Q: What chemical problem does this site pose?

A: The target, a transposase IS200-like domain-containing protein from Mucilaginibacter, offers a largely helical surface that mixes charged and polar side chains with exposed aromatic rings. A binder must cover the nonpolar parts while compensating the polar groups for the water they lose. Every structure and binding outcome here is computed, not measured.

Q: The target sequence is: MDDIYKNKYRISPARLKGWDYGSHGLYYITICTKNRSHYFGEIEKGENETAFLNRTEIADVAESNWFSIPEFHPYVEVDSFVLMPNHLHGILFINRPDKLTWSTNKFGPQSKNLASILRGYKSSVTQYAKENAIEFVWQPRYYDHIIRNQKEYENIVGYIYNNPHNWLLNGDVIEDM

The starting 72-residue minibinder is: QLSEDDRRKRAALEQAARELAEEYGYDPDAIRVEWSKGYGVRIDVDSPDDIDDELYDEFENAVIDRYVELLR

Structure prediction before any mutation:
Amino acid sequence: MDDIYKNKYRISPARLKGWDYGSHGLYYITICTKNRSHYFGEIEKGENETAFLNRTEIADVAESNWFSIPEFHPYVEVDSFVLMPNHLHGILFINRPDKLTWSTNKFGPQSKNLASILRGYKSSVTQYAKENAIEFVWQPRYYDHIIRNQKEYENIVGYIYNNPHNWLLNGDVIEDM
Amino acid sequence: QLSEDDRRKRAALEQAARELAEEYGYDPDAIRVEWSKGYGVRIDVDSPDDIDDELYDEFENAVIDRYVELLR
Repeated sequence: MDDIYKNKYRISPARLKGWDYGSHGLYYITICTKNRSHYFGEIEKGENETAFLNRTEIADVAESNWFSIPEFHPYVEVDSFVLMPNHLHGILFINRPDKLTWSTNKFGPQSKNLASILRGYKSSVTQYAKENAIEFVWQPRYYDHIIRNQKEYENIVGYIYNNPHNWLLNGDVIEDM
Repeated sequence: QLSEDDRRKRAALEQAARELAEEYGYDPDAIRVEWSKGYGVRIDVDSPDDIDDELYDEFENAVIDRYVELLR
């Protein structure tokens, strides 16, 4: 596998001390539904032993809005993503090469950080659900992990890719990364 | 360019957010309602400090509930 972490994203491993979550970098994200309820659907076995999510309407919205994040935040790129019955995993790249170190953020829209990006995303799904009388509740907060090197990136991408198959085998298990 | 439906939604969301902002400790003038092609109309809080995520989630849910009432 090419060193996508180093070549495409140009992230130096030595700059992780004192991390500002609005800074340039790759962020691995997990967001869960309240009480692990299966609002997004169920994982089913397809042809040729494949695993797929048999999706609900709100699942389609959750995915569509995830891939729409760059329209609202042009400095963000979407990488790997998977939607599961009760959670999602995604990789976001924040492309701010002028914010490689710890700094005090300026006030206003240009100071938006990972938390603000994800609040907007979560809100957009909740708004759709309530507008359409669909029951849907997020678990508060989210999990994030700053991707620090190529090997870690490869492991996370593999985990995301294999998540539906692993669900068929082992059920509702969210691994720490 | 906003559609008529998007303008109506924007006005309702703005009203709901302003009604509830002070109850949750937010400055009504720091609240913006933004639009994007992908999301449509949504709330954003223009705050320089860290926001308590759980309190913000409660605020946002209350705002969206009120917003839906205003659209009916």

What comes of giving the binder alanine in place of Glu34 and arginine in place of Pro48?

A: Predicted affinity holds steady, so the starting sequence remains the working design. Position 34, on the first strand, still touches the target's Phe72, and loop position 48 still meets its Phe107. Neither contact seems to need the original side chain.

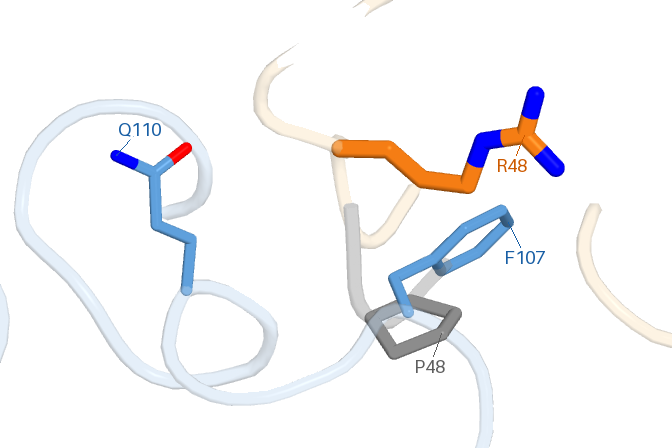
Arginine in place of Pro48 near the target's Phe107 and Gln110, with the old side chain gray, the new one orange and target residues blue. The close-ups each come from a single predicted structure, whose polar contacts are dashed; the text goes by what most predictions agree on, which may be fewer bonds.

Q: And asparagine in place of Trp35, with arginine in place of Tyr67?

A: This variant is predicted to bind worse and is dropped. Trp35, on the first strand, only grazes the target's Phe72, and asparagine makes no lasting contact. On the second helix, Tyr67 rests against and hydrogen-bonds to the target's Glu131, whereas arginine bonds to Gln127. The binder also shifts, losing contacts with the target's Phe72 and Ser68. Either mutation could be responsible.

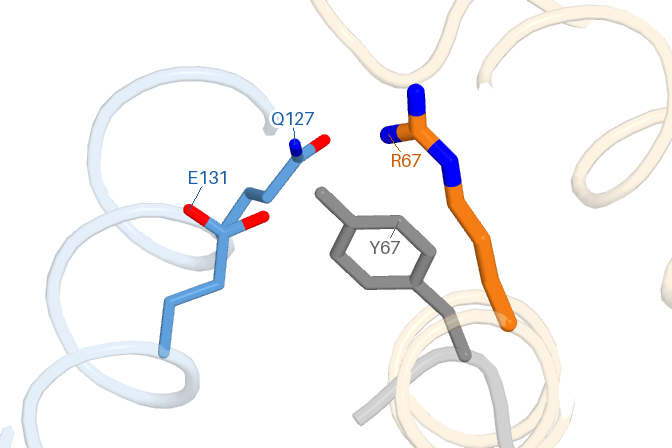
Arginine in place of Tyr67, with the target's Gln127 and Glu131.

Q: What about serine in place of Pro48 and isoleucine in place of Tyr67?

A: Predicted affinity falls sharply, and the pair is discarded. No reliable bound arrangement emerges, so new contacts cannot be read. Isoleucine lacks the hydroxyl that tyrosine offers the target's Glu131, a plausible cause, though the loop mutation may contribute.

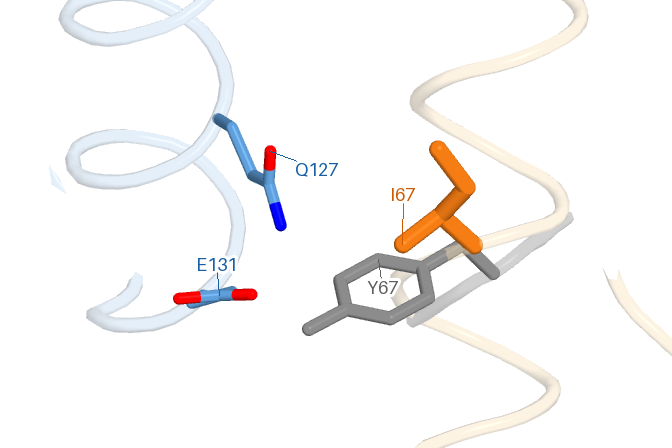
Isoleucine in place of Tyr67, with the target's Gln127 and Glu131.

Q: How does tyrosine in place of Gly38 fare with leucine in place of Tyr39?

A: The pair is predicted to be harmful and is not kept. Loop position 38 trades a backbone hydrogen bond to the target's Glu71 for simple contact. On the second strand, the smaller leucine retains the target's Asn65, Ser68 and Phe72 but loses Ile69 and Ser124. Either loss might outweigh a new bond from the binder's Arg42 to the target's His73.

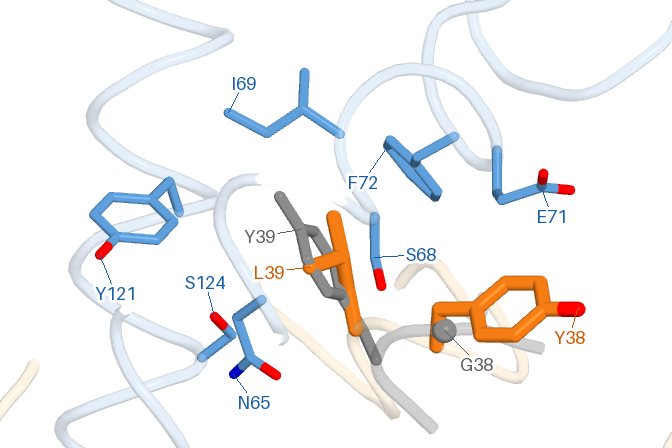
Tyrosine in place of Gly38 and leucine in place of Tyr39, with target residues including Ser68, Glu71 and Phe72.

Q: And histidine in place of Asp65?

A: Predicted affinity falls, so aspartate stays. From the second helix, it forms a salt bridge with the target's Lys130. Histidine, mostly uncharged, finds no steady partner, suggesting that the charge pair matters.

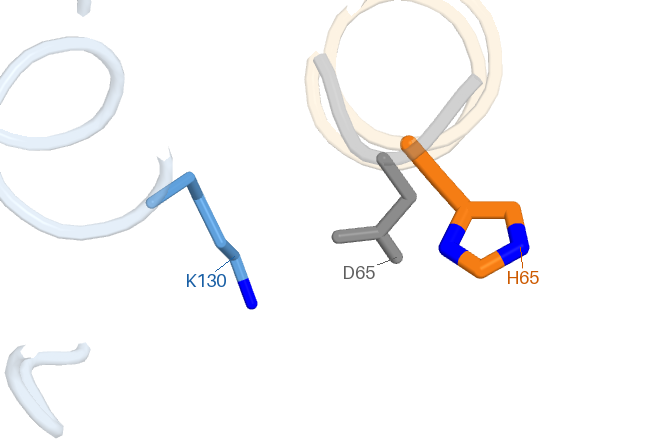
Histidine in place of Asp65, with the target's Lys130.

Q: What follows from valine in place of Glu34 and lysine in place of Tyr56?

A: Predicted binding is about the same, and neither is adopted. Valine keeps the contact with the target's Phe72. Lysine, on the second helix, lies against the target's Arg119 as tyrosine does, but brings like charges together. The binder's Glu60 moves from the target's Ser123 toward Arg119, perhaps offsetting the repulsion.

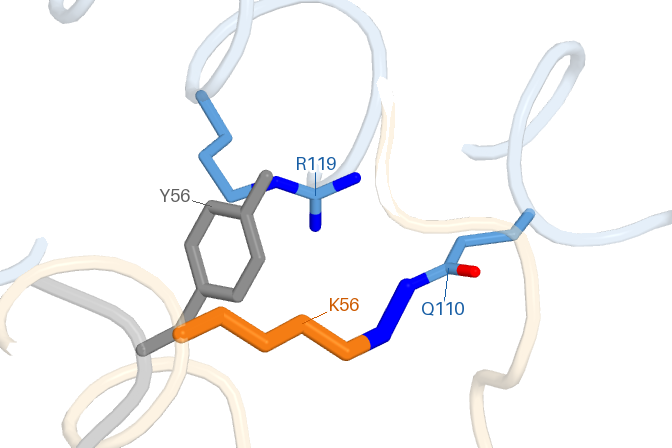
Lysine in place of Tyr56, with the target's Gln110 and Arg119.

Q: What about glycine in place of Lys9 and glutamate in place of Val41?

A: The variant is predicted to bind far worse and is rejected, with no dependable pose to inspect. Glycine removes the first helix's salt bridge to the target's Glu131. Val41, on the second strand, bonds to the target's Gln127 through its backbone, which glutamate could also do in principle. Both mutations might unsettle the fold, but their effects cannot be separated.

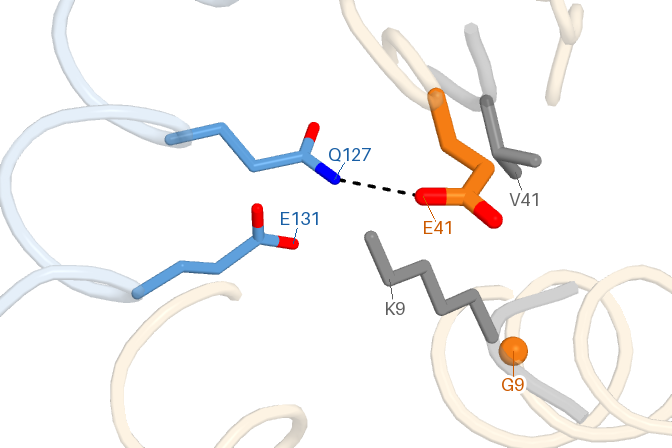
Glutamate in place of Val41 and glycine in place of Lys9, with the target's Gln127 and Glu131.

Q: And methionine in place of Ile51?

A: It is predicted to be harmless but brings no gain, so isoleucine stays. Both nonpolar side chains reach from this loop to the target's Arg119, apparently serving equally well.

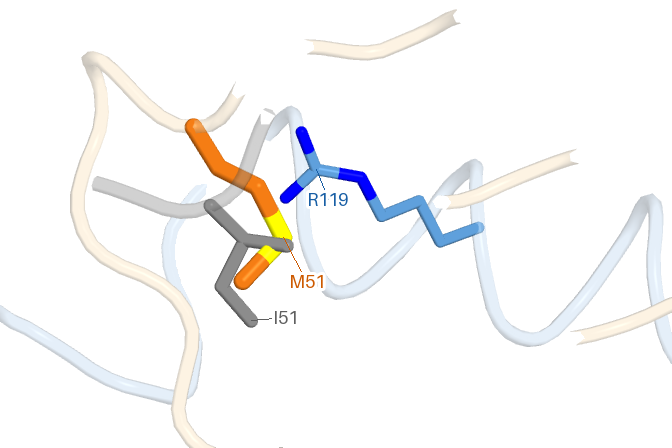
Methionine in place of Ile51, with the target's Arg119.

Q: What does serine in place of Gly38 do?

A: Predicted affinity is essentially unchanged, and glycine is retained. Serine preserves the backbone bond to the target's Glu71 and adds a side-chain bond. Further polar contacts appear elsewhere, yet bring no advantage, perhaps because they merely replace bonds to water.

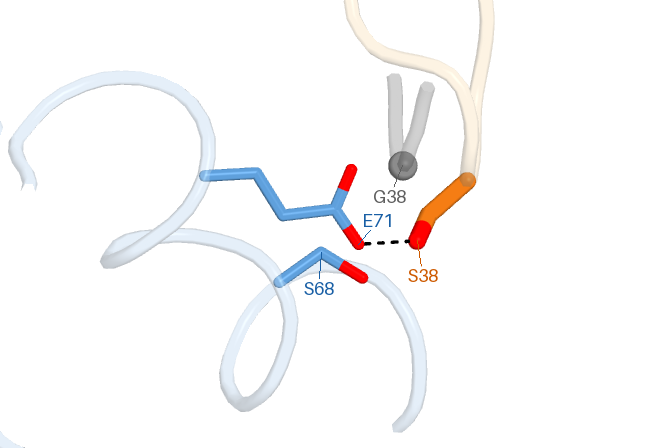
Serine in place of Gly38, with the target's Ser68 and Glu71.

Q: And aspartate in place of Asn61, with isoleucine in place of Tyr67?

A: Predicted affinity drops steeply, and the pair is set aside. No trustworthy pose emerges. Asn61, on the second helix, touches the target's Lys130, where an acid would seem reasonable. Suspicion therefore falls again on losing the tyrosine beside the target's Glu131, although that mutation is not isolated.

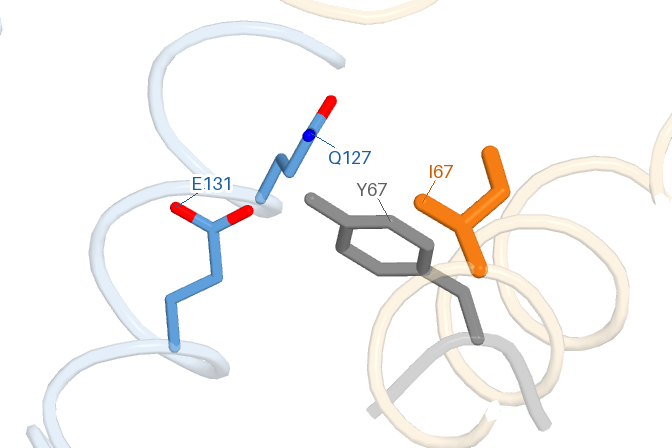
Isoleucine in place of Tyr67, with the target's Gln127 and Glu131.

Q: What about lysine in place of Glu34 and glutamate in place of Ile51?

A: The pair is predicted to be neutral, leaving the working design as it is. Lysine still meets the target's Phe72 despite the reversed charge. Glutamate only brushes the target's Arg119, forming no salt bridge, and the binder shifts. Both positions appear tolerant.

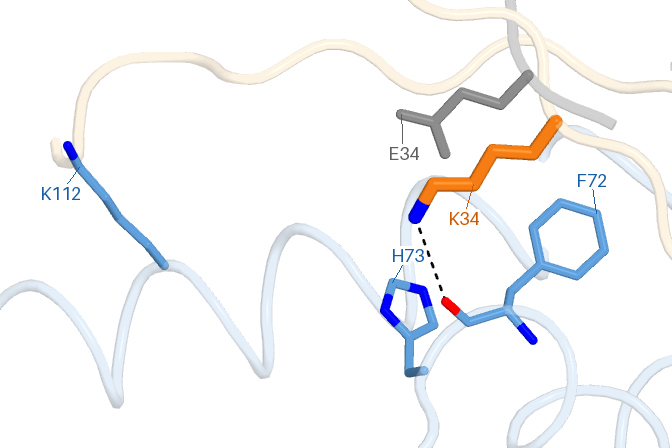
Lysine in place of Glu34, with the target's Phe72, His73 and Lys112.

Q: How about leucine in place of Ile43 and tyrosine in place of Glu60?

A: This variant is predicted to bind better and becomes the working design. Position 43, on the second strand, stays at the fringe of the interface. On the second helix, position 60 gives up a hydrogen bond to the target's Ser123 and lays a ring across Ser123 and Thr126. The binder's Tyr39 also gains a bond to the backbone of the target's Asn65. The ring's broader coverage is a likely explanation, though leucine may share the credit.

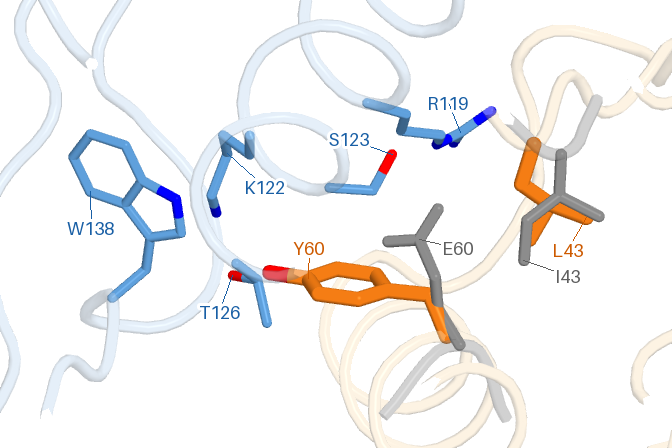
Tyrosine in place of Glu60 and leucine in place of Ile43, with target residues including Lys122, Ser123 and Thr126.

Q: And phenylalanine in place of Tyr56?

A: Predicted affinity rises, and the mutation is carried forward. Either ring lies against the target's Arg119, so the hydroxyl seems dispensable. The binder's Val45 gains a backbone bond to the target's Lys112, but its Asp49 nears the target's like-charged Asp20, and its Tyr39 loses the target's Ser124. These contacts do not clearly explain the gain.

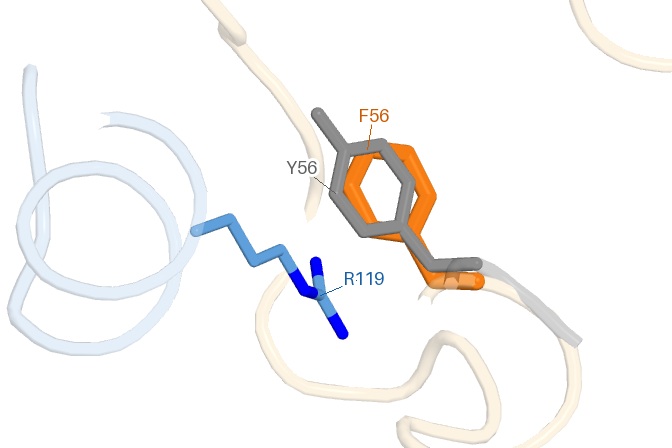
Phenylalanine in place of Tyr56, with the target's Arg119.

Q: What happens with arginine in place of Ser36 and leucine in place of Tyr39?

A: Together they are predicted to be helpful, and both join the working design. Arginine, on the first strand, keeps contact with the target's Phe72 and bonds to the backbone of Glu71. Leucine nestles against the target's Ser68, Glu71 and Phe72. Tyrosine's hydrogen bonds to the target's Asn65 and Ser68 vanish, but the binder's Arg42 takes over both partners, while backbone bonds to the target's Lys112 and Arg119 are lost. The same leucine belongs to the earlier, unfavorable pair with Tyr38, so its value may depend on its neighbors.

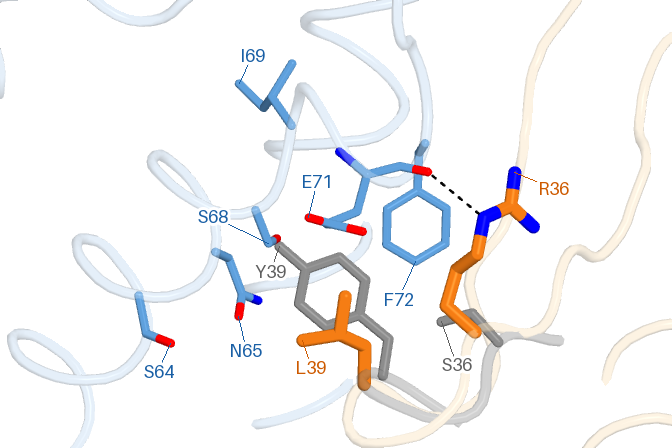
Leucine in place of Tyr39 and arginine in place of Ser36, with target residues including Asn65, Ser68, Glu71 and Phe72.

Q: And phenylalanine in place of Ile64?

A: The design is predicted to bind worse, so isoleucine stays. From the second helix, it touches the target's Gln127 and Lys130, and the ring adds Ser123 and Thr126. However, contacts with the target's Phe72, Ser68 and Tyr21 are lost elsewhere, suggesting that the extra bulk disturbs the wider fit.

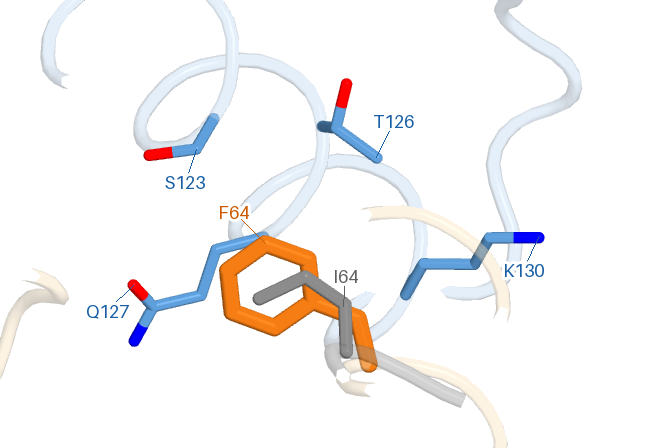
Phenylalanine in place of Ile64, with the target's Ser123, Thr126, Gln127 and Lys130.

Q: What about glycine in place of Glu54?

A: Predicted affinity hardly moves, and glutamate is kept. Its contact with the target's Pro140, made from early in the second helix, mostly disappears. A new salt bridge from the binder's Asp52 to the target's Arg141 may compensate.

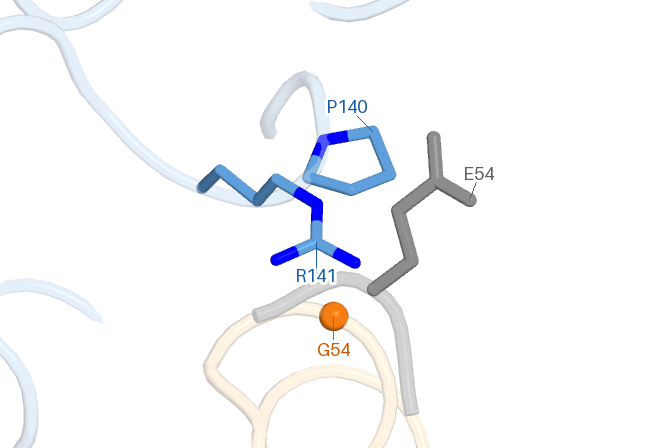
Glycine in place of Glu54, with the target's Pro140 and Arg141.

Q: And asparagine in place of Arg42, with arginine in place of Asp65?

A: The pair is predicted to be very harmful and is discarded, with no credible pose. Asparagine is probably too short to reproduce Arg42's bonds from the second strand to the target's Asn65 and Ser68. Arginine at 65 would put a positive charge by the target's Lys130, where there was a salt bridge. Either could be costly.

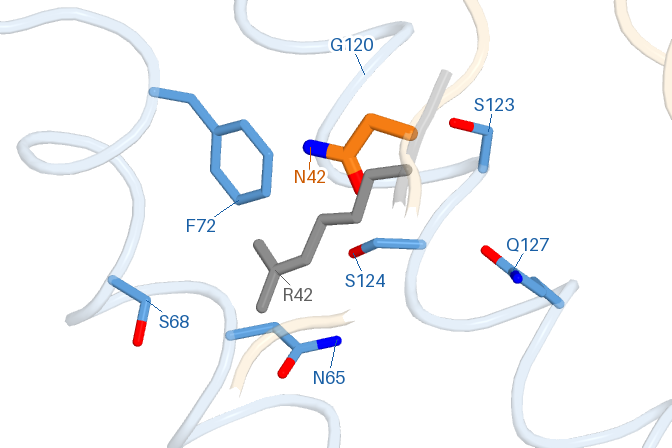
Asparagine in place of Arg42, with target residues including Asn65, Ser68 and Phe72.

Q: What comes of glycine in place of Asp53 and leucine in place of Asp65?

A: Predicted affinity falls, and both aspartates stay. The second helix loses its salt bridges to the target's Arg119 and Lys130, with glycine making only glancing contact and leucine none that lasts. The binder's Asp52 pairs with the target's Arg141, apparently without making up the loss. Asp53's own share is uncertain.

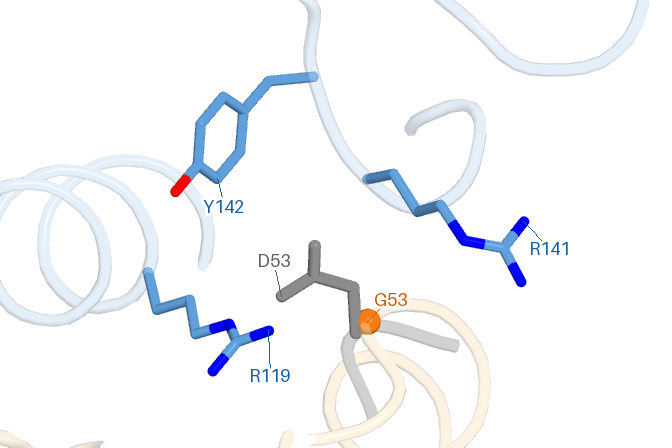
Glycine in place of Asp53, with the target's Arg119, Arg141 and Tyr142.

Q: Which design is best overall?

A: The working design with Arg36, Leu39, Leu43, Phe56 and Tyr60 is predicted to bind far better than the start, with a confidently modelled interface.

Its sequence is: QLSEDDRRKRAALEQAARELAEEYGYDPDAIRVEWRKGLGVRLDVDSPDDIDDELFDEFYNAVIDRYVELLR

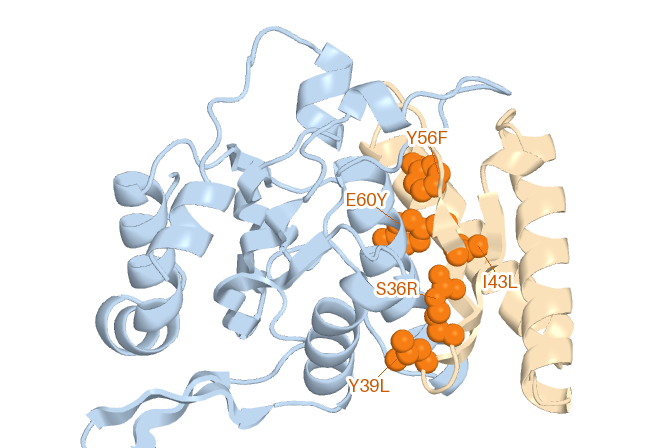
The final complex, with the target pale blue, the binder pale orange and side chains that differ from the start as orange spheres.

Q: What does this target want from a binder?

A: The predictions favor a second helix that combines acids with rings. Asp53, Asp57 and Asp65 pair with the target's Arg119, Lys122 and Lys130 respectively, though only Asp65 is tested alone. Phe56 lies against the target's Arg119, Tyr60 covers its Ser123 and Thr126, and Tyr67 bonds to its Glu131. Between the tyrosines, position 64 favors isoleucine over a bulkier ring.

On the strands, the favored combination is Arg36, Leu39 and Arg42 around the target's Phe72, with the long arginines supplying hydrogen bonds. Binder positions 34, 51 and 54 look more forgiving.

The predictions argue against removing the acid at 65 or crowding position 64. Less certainly, because the mutations come in pairs, they disfavor replacing Tyr67, shortening Arg42, putting a ring at 38, or combining glycine at 9 with glutamate at 41. Added contacts alone do not ensure better predicted binding.